# Tuning a minibinder against an mRNA interferase

The target, an mRNA interferase from Bacillota: MKEFIYRKGDVFLADLGIPHGSEQGGRRPVVIIQNDDGCVYSPTVTMVPMTTAIKKPFQKSHYILRYSDCIRYRSMVEAEQIQTIDKDRIIRRIGHLDPRDISGIEEAMRNHFGFDIPDCIEAP

The starting 67-residue binder: GKLSRPDQIIYNKIQDVRESIGSETFKDRLQFLIDLYDDVMGEEYRKQLSPERQEEYAASIEELKQQ

This is the structural model for those sequences.
């Protein structure tokens, strides 16, 4: 029974399965971008995957992470790769991002969608 | 009024490395910056910086290498 506590900015190792086309797949770190209260009773969690294969680093929907205890190699998130996944795909907790990285990812999401993501998007 | 996208990325990483001088993570943070500036940003993306900014960032990185 895997019972993790999910907080926005947490980094987990996840198995995203076999990728289709340009979708990110496989085992890779993912960043939780859903607010804390929305995750507790849901079977799913919303995240963005990380990649070390950095392409188009200046695209507004992309964000290059800072060096930290859990980010020791150049890594980027692509907001357009946002997914809601089953919690069964989560393998283990890796760490937590610097608040500046969380803010940067949120700005990338805002740029991708063209509008603010409502702060109160919560699972029932 | 914002820094250009390339400036935002590089400036912050340079400051992170400067703040780490003397710490046990300094060399790792410096290598992270070097890899980012040389490989990921590349020559094409560095050209989006003003000539003054290119010179400034290159000099900052060289100074940090001498620490």
């Amino acid at each position: 029974m895997k019972e993790f506590i999910y907080r926005k900015g947490d980094v987990f190792l996840a198995d995203l399965g076999i990728p289709h086309g340009s979708e990110q797949g496989g085992r890779r770190p993912v960043v939780i971008i859903q607010n804390d209260d929305g995750c507790v009773y849901s079977p799913t969690v919303t995240m963005v995957p990380m990649t070390t294969a950095i392409k188009k680093p200046f695209q507004k929907s992309h964000y290059i992470l800072r060096y930290s205890d859990c980010i020791r190699y150049r890594s980027m998130v692509e907001a357009e790769q946002i997914q809601t996944i089953d919690k069964d795909r989560i393998i283990r907790r890796i760490g937590h991002l610097d608040p500046r990285d969380i803010s940067g990812i949120e700005e990338a999401m805002r740029n991708h969608f063209g509008f603010d993501i409502p702060d109160c998007i919560e699972a029932p | 009024g914002k820094l250009s996208r390339p400036d935002q990325i590089i400036y912050n990483k340079i400051q992170d490395v400067r703040e780490s001088i003397g710490s046990e993570t300094f060399k790792d943070r410096l290598q992270f910056l070097i890899d980012l500036y040389d490989d990921v940003m590349g020559e094409e993306y560095r050209k989006q910086l003003s000539p003054e900014r290119q010179e400034e960032y290159a000099a900052s990185i060289e100074e940090l290498k001498q620490q």

The site is mostly target loops, including Ile54 to Lys60 and Leu65 to Tyr67, along with Arg72 to Arg74, the strand residues His62 and Ile64, and helical Arg100. The binder meets it with its first three helices. Every structure and change in binding here is computed, and none has been checked by experiment.

## 1. K13E

Is the K13E variant predicted to bind worse than the starting design? Yes, far worse. The binder's Lys13, in helix 1, packs against target Arg66. Glutamate might seem a natural partner for arginine, but the variant has no reliable pose, so no contacts explain the loss.

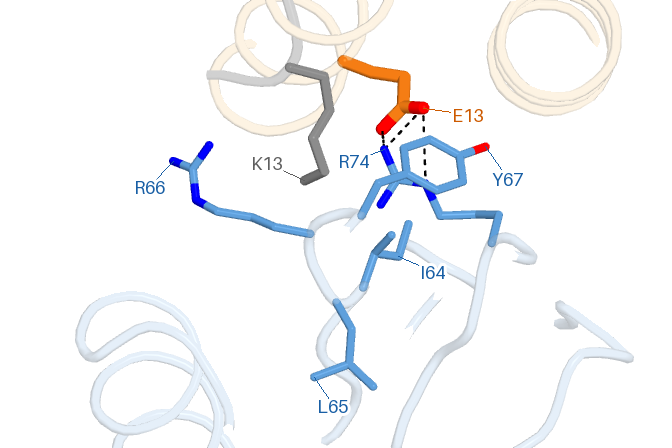
K13E near target Ile64, Arg66 and Tyr67, with the old side chain gray, the new one orange and target residues blue. Throughout, dashed lines are the polar contacts of just the one model drawn; the description keeps to bonds found in a majority of the models.

## 2. K2P + K13H

After K2P + K13H, how well is the binder expected to bind? Better than before. Binder position 2, in a loop, makes no lasting contact either way. His13 trades the packing on target Arg66 for a hydrogen bond to the Leu65 backbone, while binder Asn12 settles against Arg66. Either mutation could be responsible, and both enter the running best.

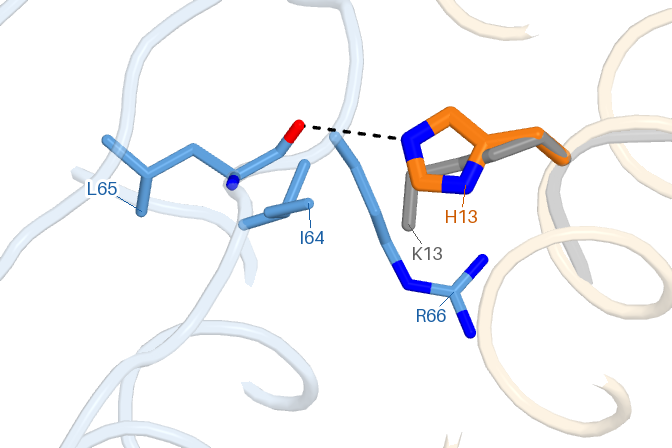
K13H beside target Ile64, Leu65 and Arg66.

## 3. D16Q

Is D16Q predicted to strengthen or weaken binding? To weaken it. The binder's Asp16, in helix 1, forms salt bridges with target Arg66 and Arg100. Neutral glutamine instead packs on Arg66 and Tyr67 and hydrogen-bonds to the Tyr67 backbone, while binder Asn12 and His13 lose their contacts. A negative charge seems to suit this basic patch, and Asp16 stays.

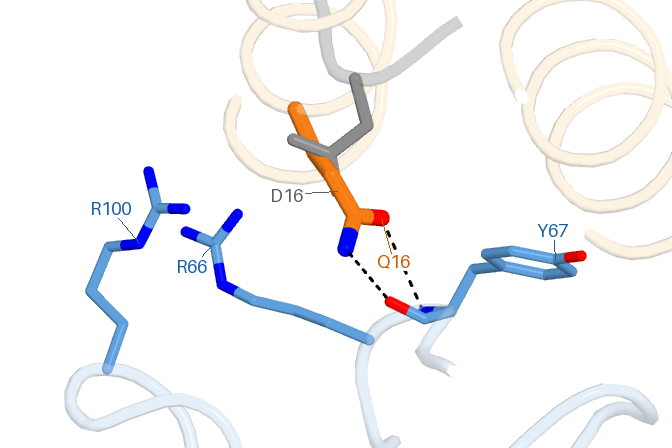
D16Q with target Arg66, Tyr67 and Arg100.

## 4. N12T

Is N12T bad news for binding? No, the prediction is about neutral. In helix 1, binder Asn12 rests on target Arg66, which threonine only grazes. Binder Asp16 loses its bridge to Arg100, but Arg5 and Asp39 gain contacts with target Phe58 and Arg74, respectively, perhaps compensating. The running best keeps Asn12.

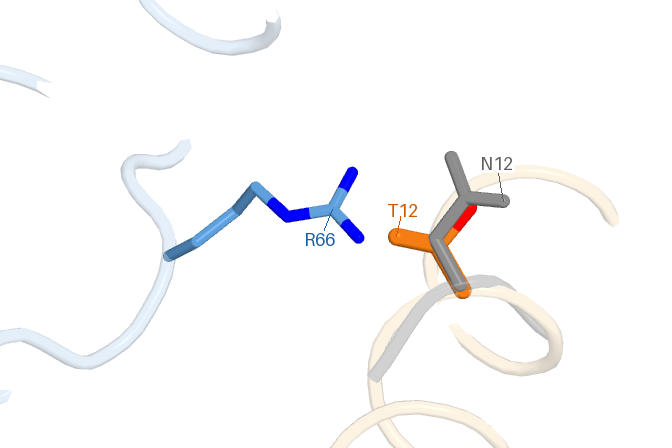
N12T next to target Arg66.

## 5. T25F + Q48F

Is T25F + Q48F expected to bind worse than the running best? Yes, much worse. In binder helix 2, Thr25 brushes target Tyr67, whereas Phe25 packs on Arg72. In helix 3, Phe48 loses the contact Gln48 makes with target Phe58. The pose shifts, and binder His13, Asp16 and Asp28 lose interactions. Either bulky ring may upset the fit, and neither is kept.

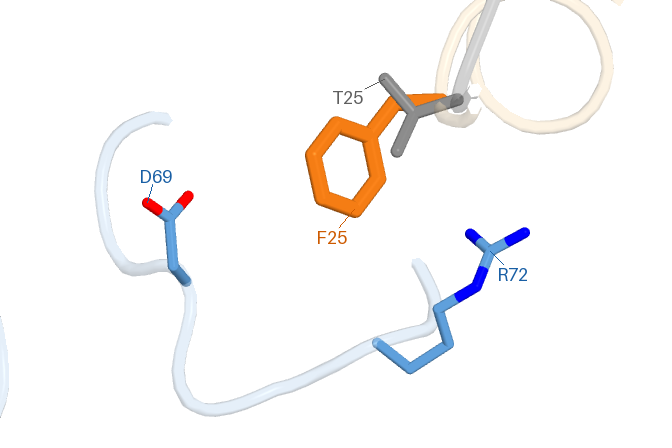
T25F near target Asp69 and Arg72, with the old binder overlaid on the new pose.

## 6. Y45D + R46K

How does the binder fare after Y45D + R46K? It is predicted to bind better. Both positions are in binder helix 3, and 46 has no stable target contact either way. Tyr45 packs on target Pro57 and Phe58, Asp45 only on Pro57. Binder Arg5 gains hydrogen bonds to the Phe58 and Gln59 backbones and packs on Lys60, though His13 loses its bond to Leu65. A small acidic residue may suit this lysine-rich target loop, but the mutations are not separated. Both carry forward.

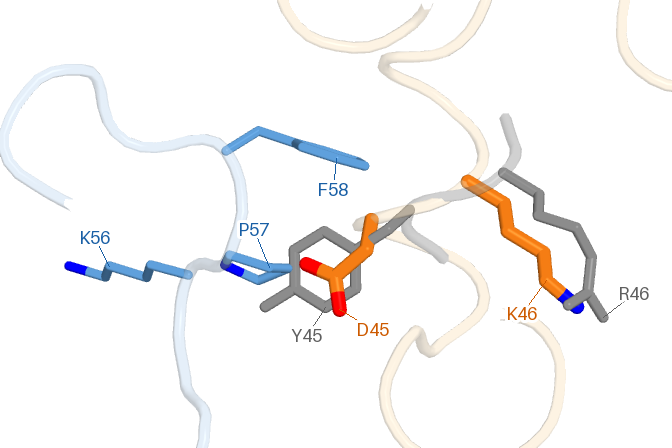
Y45D + R46K by target Lys56, Pro57 and Phe58.

## 7. F32Q + Q48Y

Should F32Q + Q48Y strengthen or weaken binding? The pair is predicted to weaken it greatly. The binder's Phe32, in helix 2, nestles among target Arg66, Tyr67 and Ile71 to Arg74, while Gln48 touches Phe58. The variant has no dependable pose and is dropped. Polar glutamine plausibly cannot replace the ring's broad packing surface, though Tyr48 may also contribute.

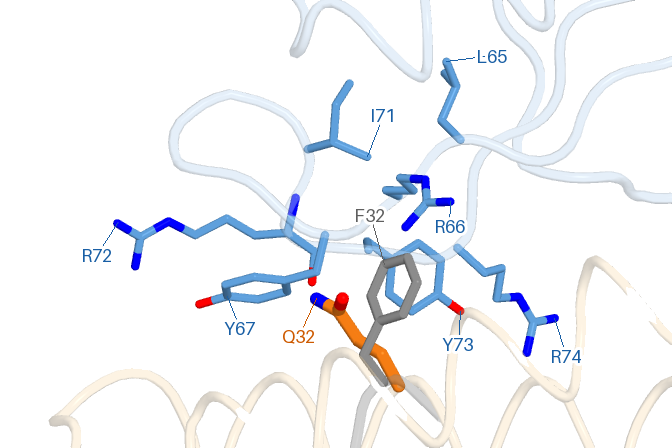
F32Q amid target Arg66, Tyr67 and Ile71 to Arg74, with the variant overlaid on the earlier pose.

## 8. F32T + L49M

Does F32T + L49M spell trouble for binding? Yes, predicted binding suffers badly. Threonine is much smaller than binder Phe32, and methionine replaces Leu49, a binder loop residue resting on target Phe58. Again no trustworthy pose emerges, and the variant is discarded. Two such results point toward Phe32 as an anchor, although neither isolates it.

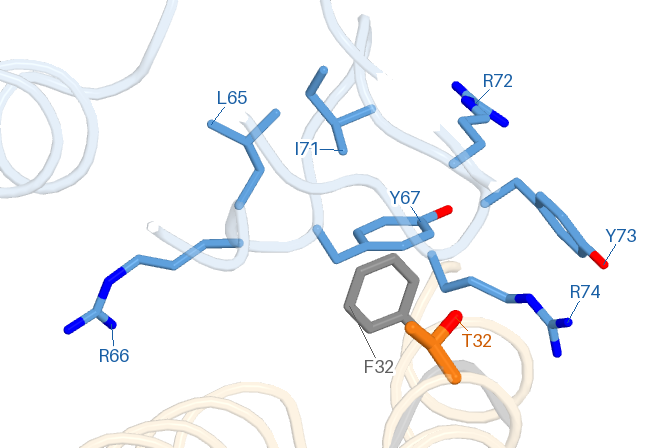
F32T amid target Arg66, Tyr67 and Ile71 to Arg74, with the variant superposed on the earlier pose.

## 9. E19N

Is E19N predicted to bind worse than the running best? No, it comes out better and is adopted. Neither side chain at this position in binder helix 1 holds a target contact. Binder Leu36 gains packing on target Arg74, and Arg5 loses its bond to Gln59. These changes do not clearly explain the gain.

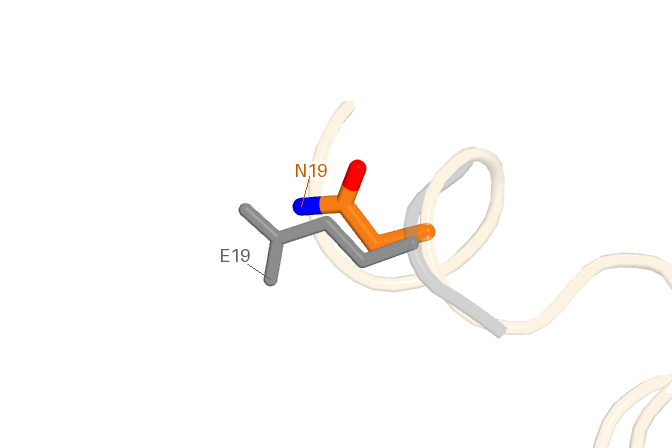
E19N, with no target residue close enough to draw.

## 10. R29E

After R29E, how well is the binder expected to bind? Far less well. Arg29, in binder helix 2, packs on target Tyr67. Glutamate instead forms salt bridges with target Arg66 and Arg100, and the pose shifts. Binder Arg5, Ile10 and His13 lose contacts with His62, Phe58 and Arg66, respectively. The new charge pairs seem to come at the expense of helix 1's fit, so Arg29 stays.

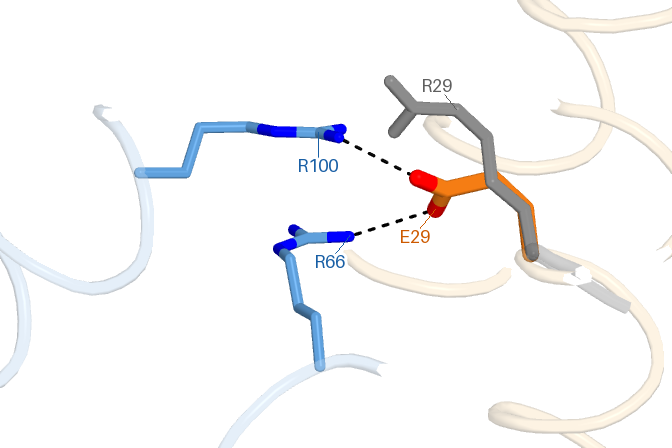
R29E with target Arg66 and Arg100, the old binder overlaid on the new pose.

## 11. R53M

Is R53M predicted to strengthen or weaken binding? Neither; it stays about the same. This position in binder helix 4 has no persistent target contact with either side chain, which may be why losing the charge matters little. Arg53 remains.

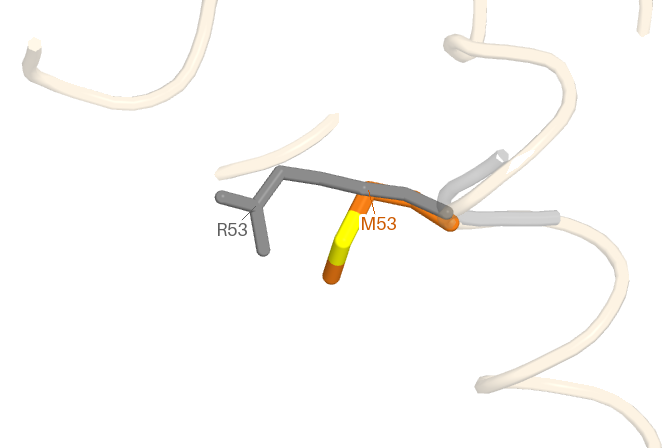
R53M, with no target residue near enough to show.

## 12. I9V + H13M

Is I9V + H13M bad news? Yes, predicted binding falls. In binder helix 1, Val9 packs on target Phe58 as Ile9 does. His13, by now resting on target Arg66, gives way to a methionine that packs on Ile64 instead. Binder Asp35 and Leu36 also lose touch with Arg74. The altered contact makes H13M the likelier cause, and neither mutation is retained.

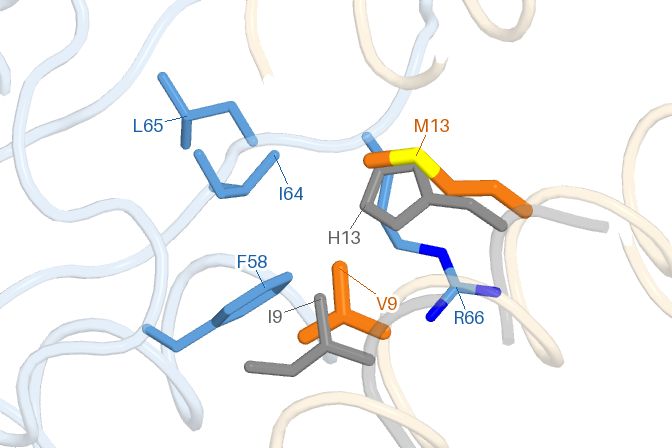
I9V + H13M near target Phe58, Ile64 and Arg66.

## 13. K47E + Y57W

Is K47E + Y57W expected to bind worse than the running best? No, better, and both are kept. Binder positions 47 (helix 3) and 57 (helix 4) lack steady target contacts before and after. Binder Val40 moves from target Ile54 and Arg74 to Pro57 and Phe58, Asp39 picks up Ile54, and Arg5 loses its bond to His62. The effect looks indirect, perhaps through helix packing or a net charge better suited to this basic site.

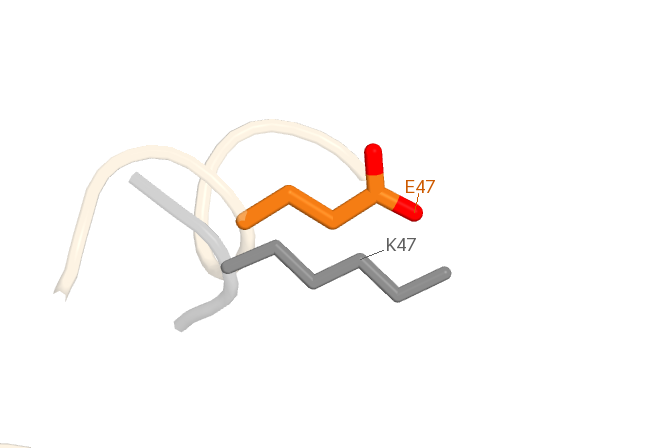
K47E, with no target residue within drawing range.

## 14. I9V

With I9V alone, how well is the binder predicted to bind? About as well as before. Valine is one carbon shorter than binder Ile9 but still packs on target Phe58. This supports H13M as the liability in variant 12, although the background has since changed. Ile9 stays.

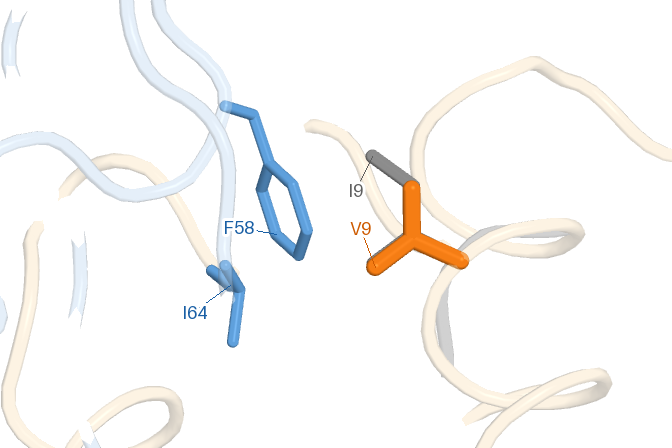
I9V beside target Phe58 and Ile64.

## 15. I9K + L36I

Does I9K + L36I strengthen or weaken predicted binding? It weakens it. Binder Lys9 keeps the packing on target Phe58 and adds a hydrogen bond to the His62 backbone. In helix 2, Leu36 reaches target Ile54, Ile64 and Arg74, but Ile36 reaches only Ile64, and neighboring contacts reshuffle. Isoleucine's different branching or lysine's charge at a hydrophobic spot could be the cost. Both are set aside.

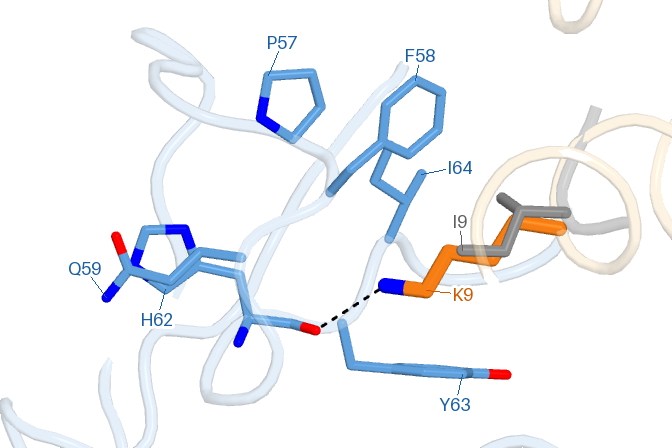
I9K near target Phe58, His62 and Ile64.

## 16. P6T + L49Y

Does P6T + L49Y hurt? Yes, predicted binding drops sharply. In binder helix 1, Thr6 touches target Phe58 as Pro6 does, but Tyr49 loses Leu49's contact with that ring. Binder Ile10 also leaves Phe58, and Asp45 loses its packing on Lys56 and Pro57. The cluster around Phe58 appears to loosen, through either mutation, and the running best stands.

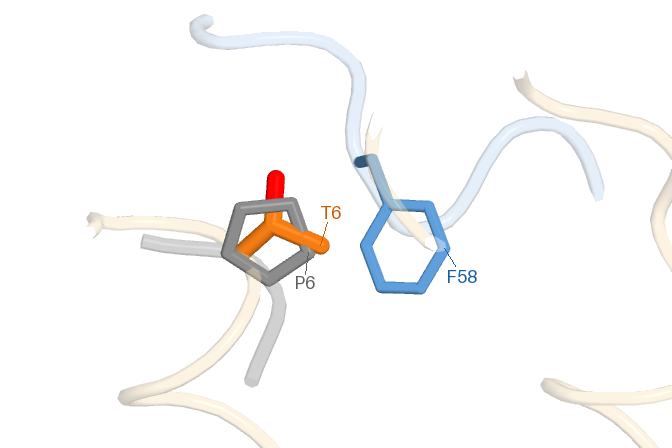
P6T against target Phe58.

## 17. D45Y + W57Y

Is D45Y + W57Y predicted to bind worse than the running best? Yes, far worse. Binder Asp45 now packs on target Lys56, Pro57 and Phe58 and hydrogen-bonds to the Phe58 backbone. Tyr45 adds packing on Lys55 and bonds to the Lys56 backbone instead, while binder Glu43 loses its own Lys55 packing and Lys56 bond. Position 57 still has no steady contact. Tyrosine may crowd out Glu43, consistent with variant 6, but W57Y could share the blame. Neither is kept.

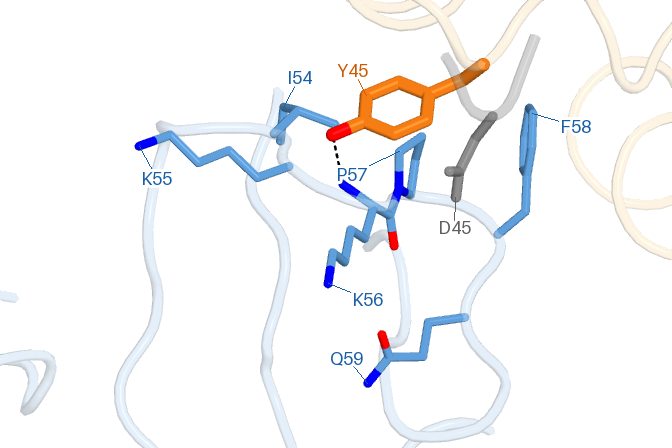
D45Y along the target loop from Ile54 to Gln59.

## What the target asks of a binder

The best design is variant 13, carrying K2P + K13H + E19N + Y45D + R46K + K47E + Y57W. It is predicted to bind far better than the start, with a confidently modelled interface.

Its sequence: GPLSRPDQIIYNHIQDVRNSIGSETFKDRLQFLIDLYDDVMGEEDKEQLSPERQEEWAASIEELKQQ

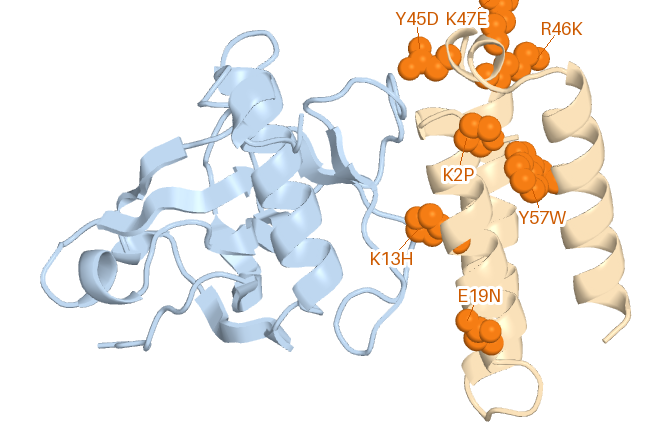
The final complex, with the target pale blue, the binder pale orange and side chains that differ from the start as orange spheres.

The predictions favor two packing centers. Target Phe58 is surrounded by binder Pro6, Ile9, Ile10, Val40, Gln48 and Leu49, mostly modest nonpolar side chains, and valine also serves at 9. The target patch from Arg66 to Arg74 appears to want an aromatic ring at binder position 32, with Asp28 and Arg29 against Tyr67, His13 against Arg66, and Leu36 spanning Ile54, Ile64 and Arg74.

Around these centers, the favored design pairs binder acids with target bases: Asp16 with Arg66, Asp39 with Arg74 and Glu43 with Lys55. Binder Asp45 and Arg5 hydrogen-bond to the Phe58 backbone.

The predictions argue against glutamate at binder positions 13 or 29, however basic the site, and against neutralizing Asp16. Less certainly, since these mutations come in pairs, they disfavor methionine at 13, smaller polar residues at 32, and aromatic rings at 45, 48 or 49.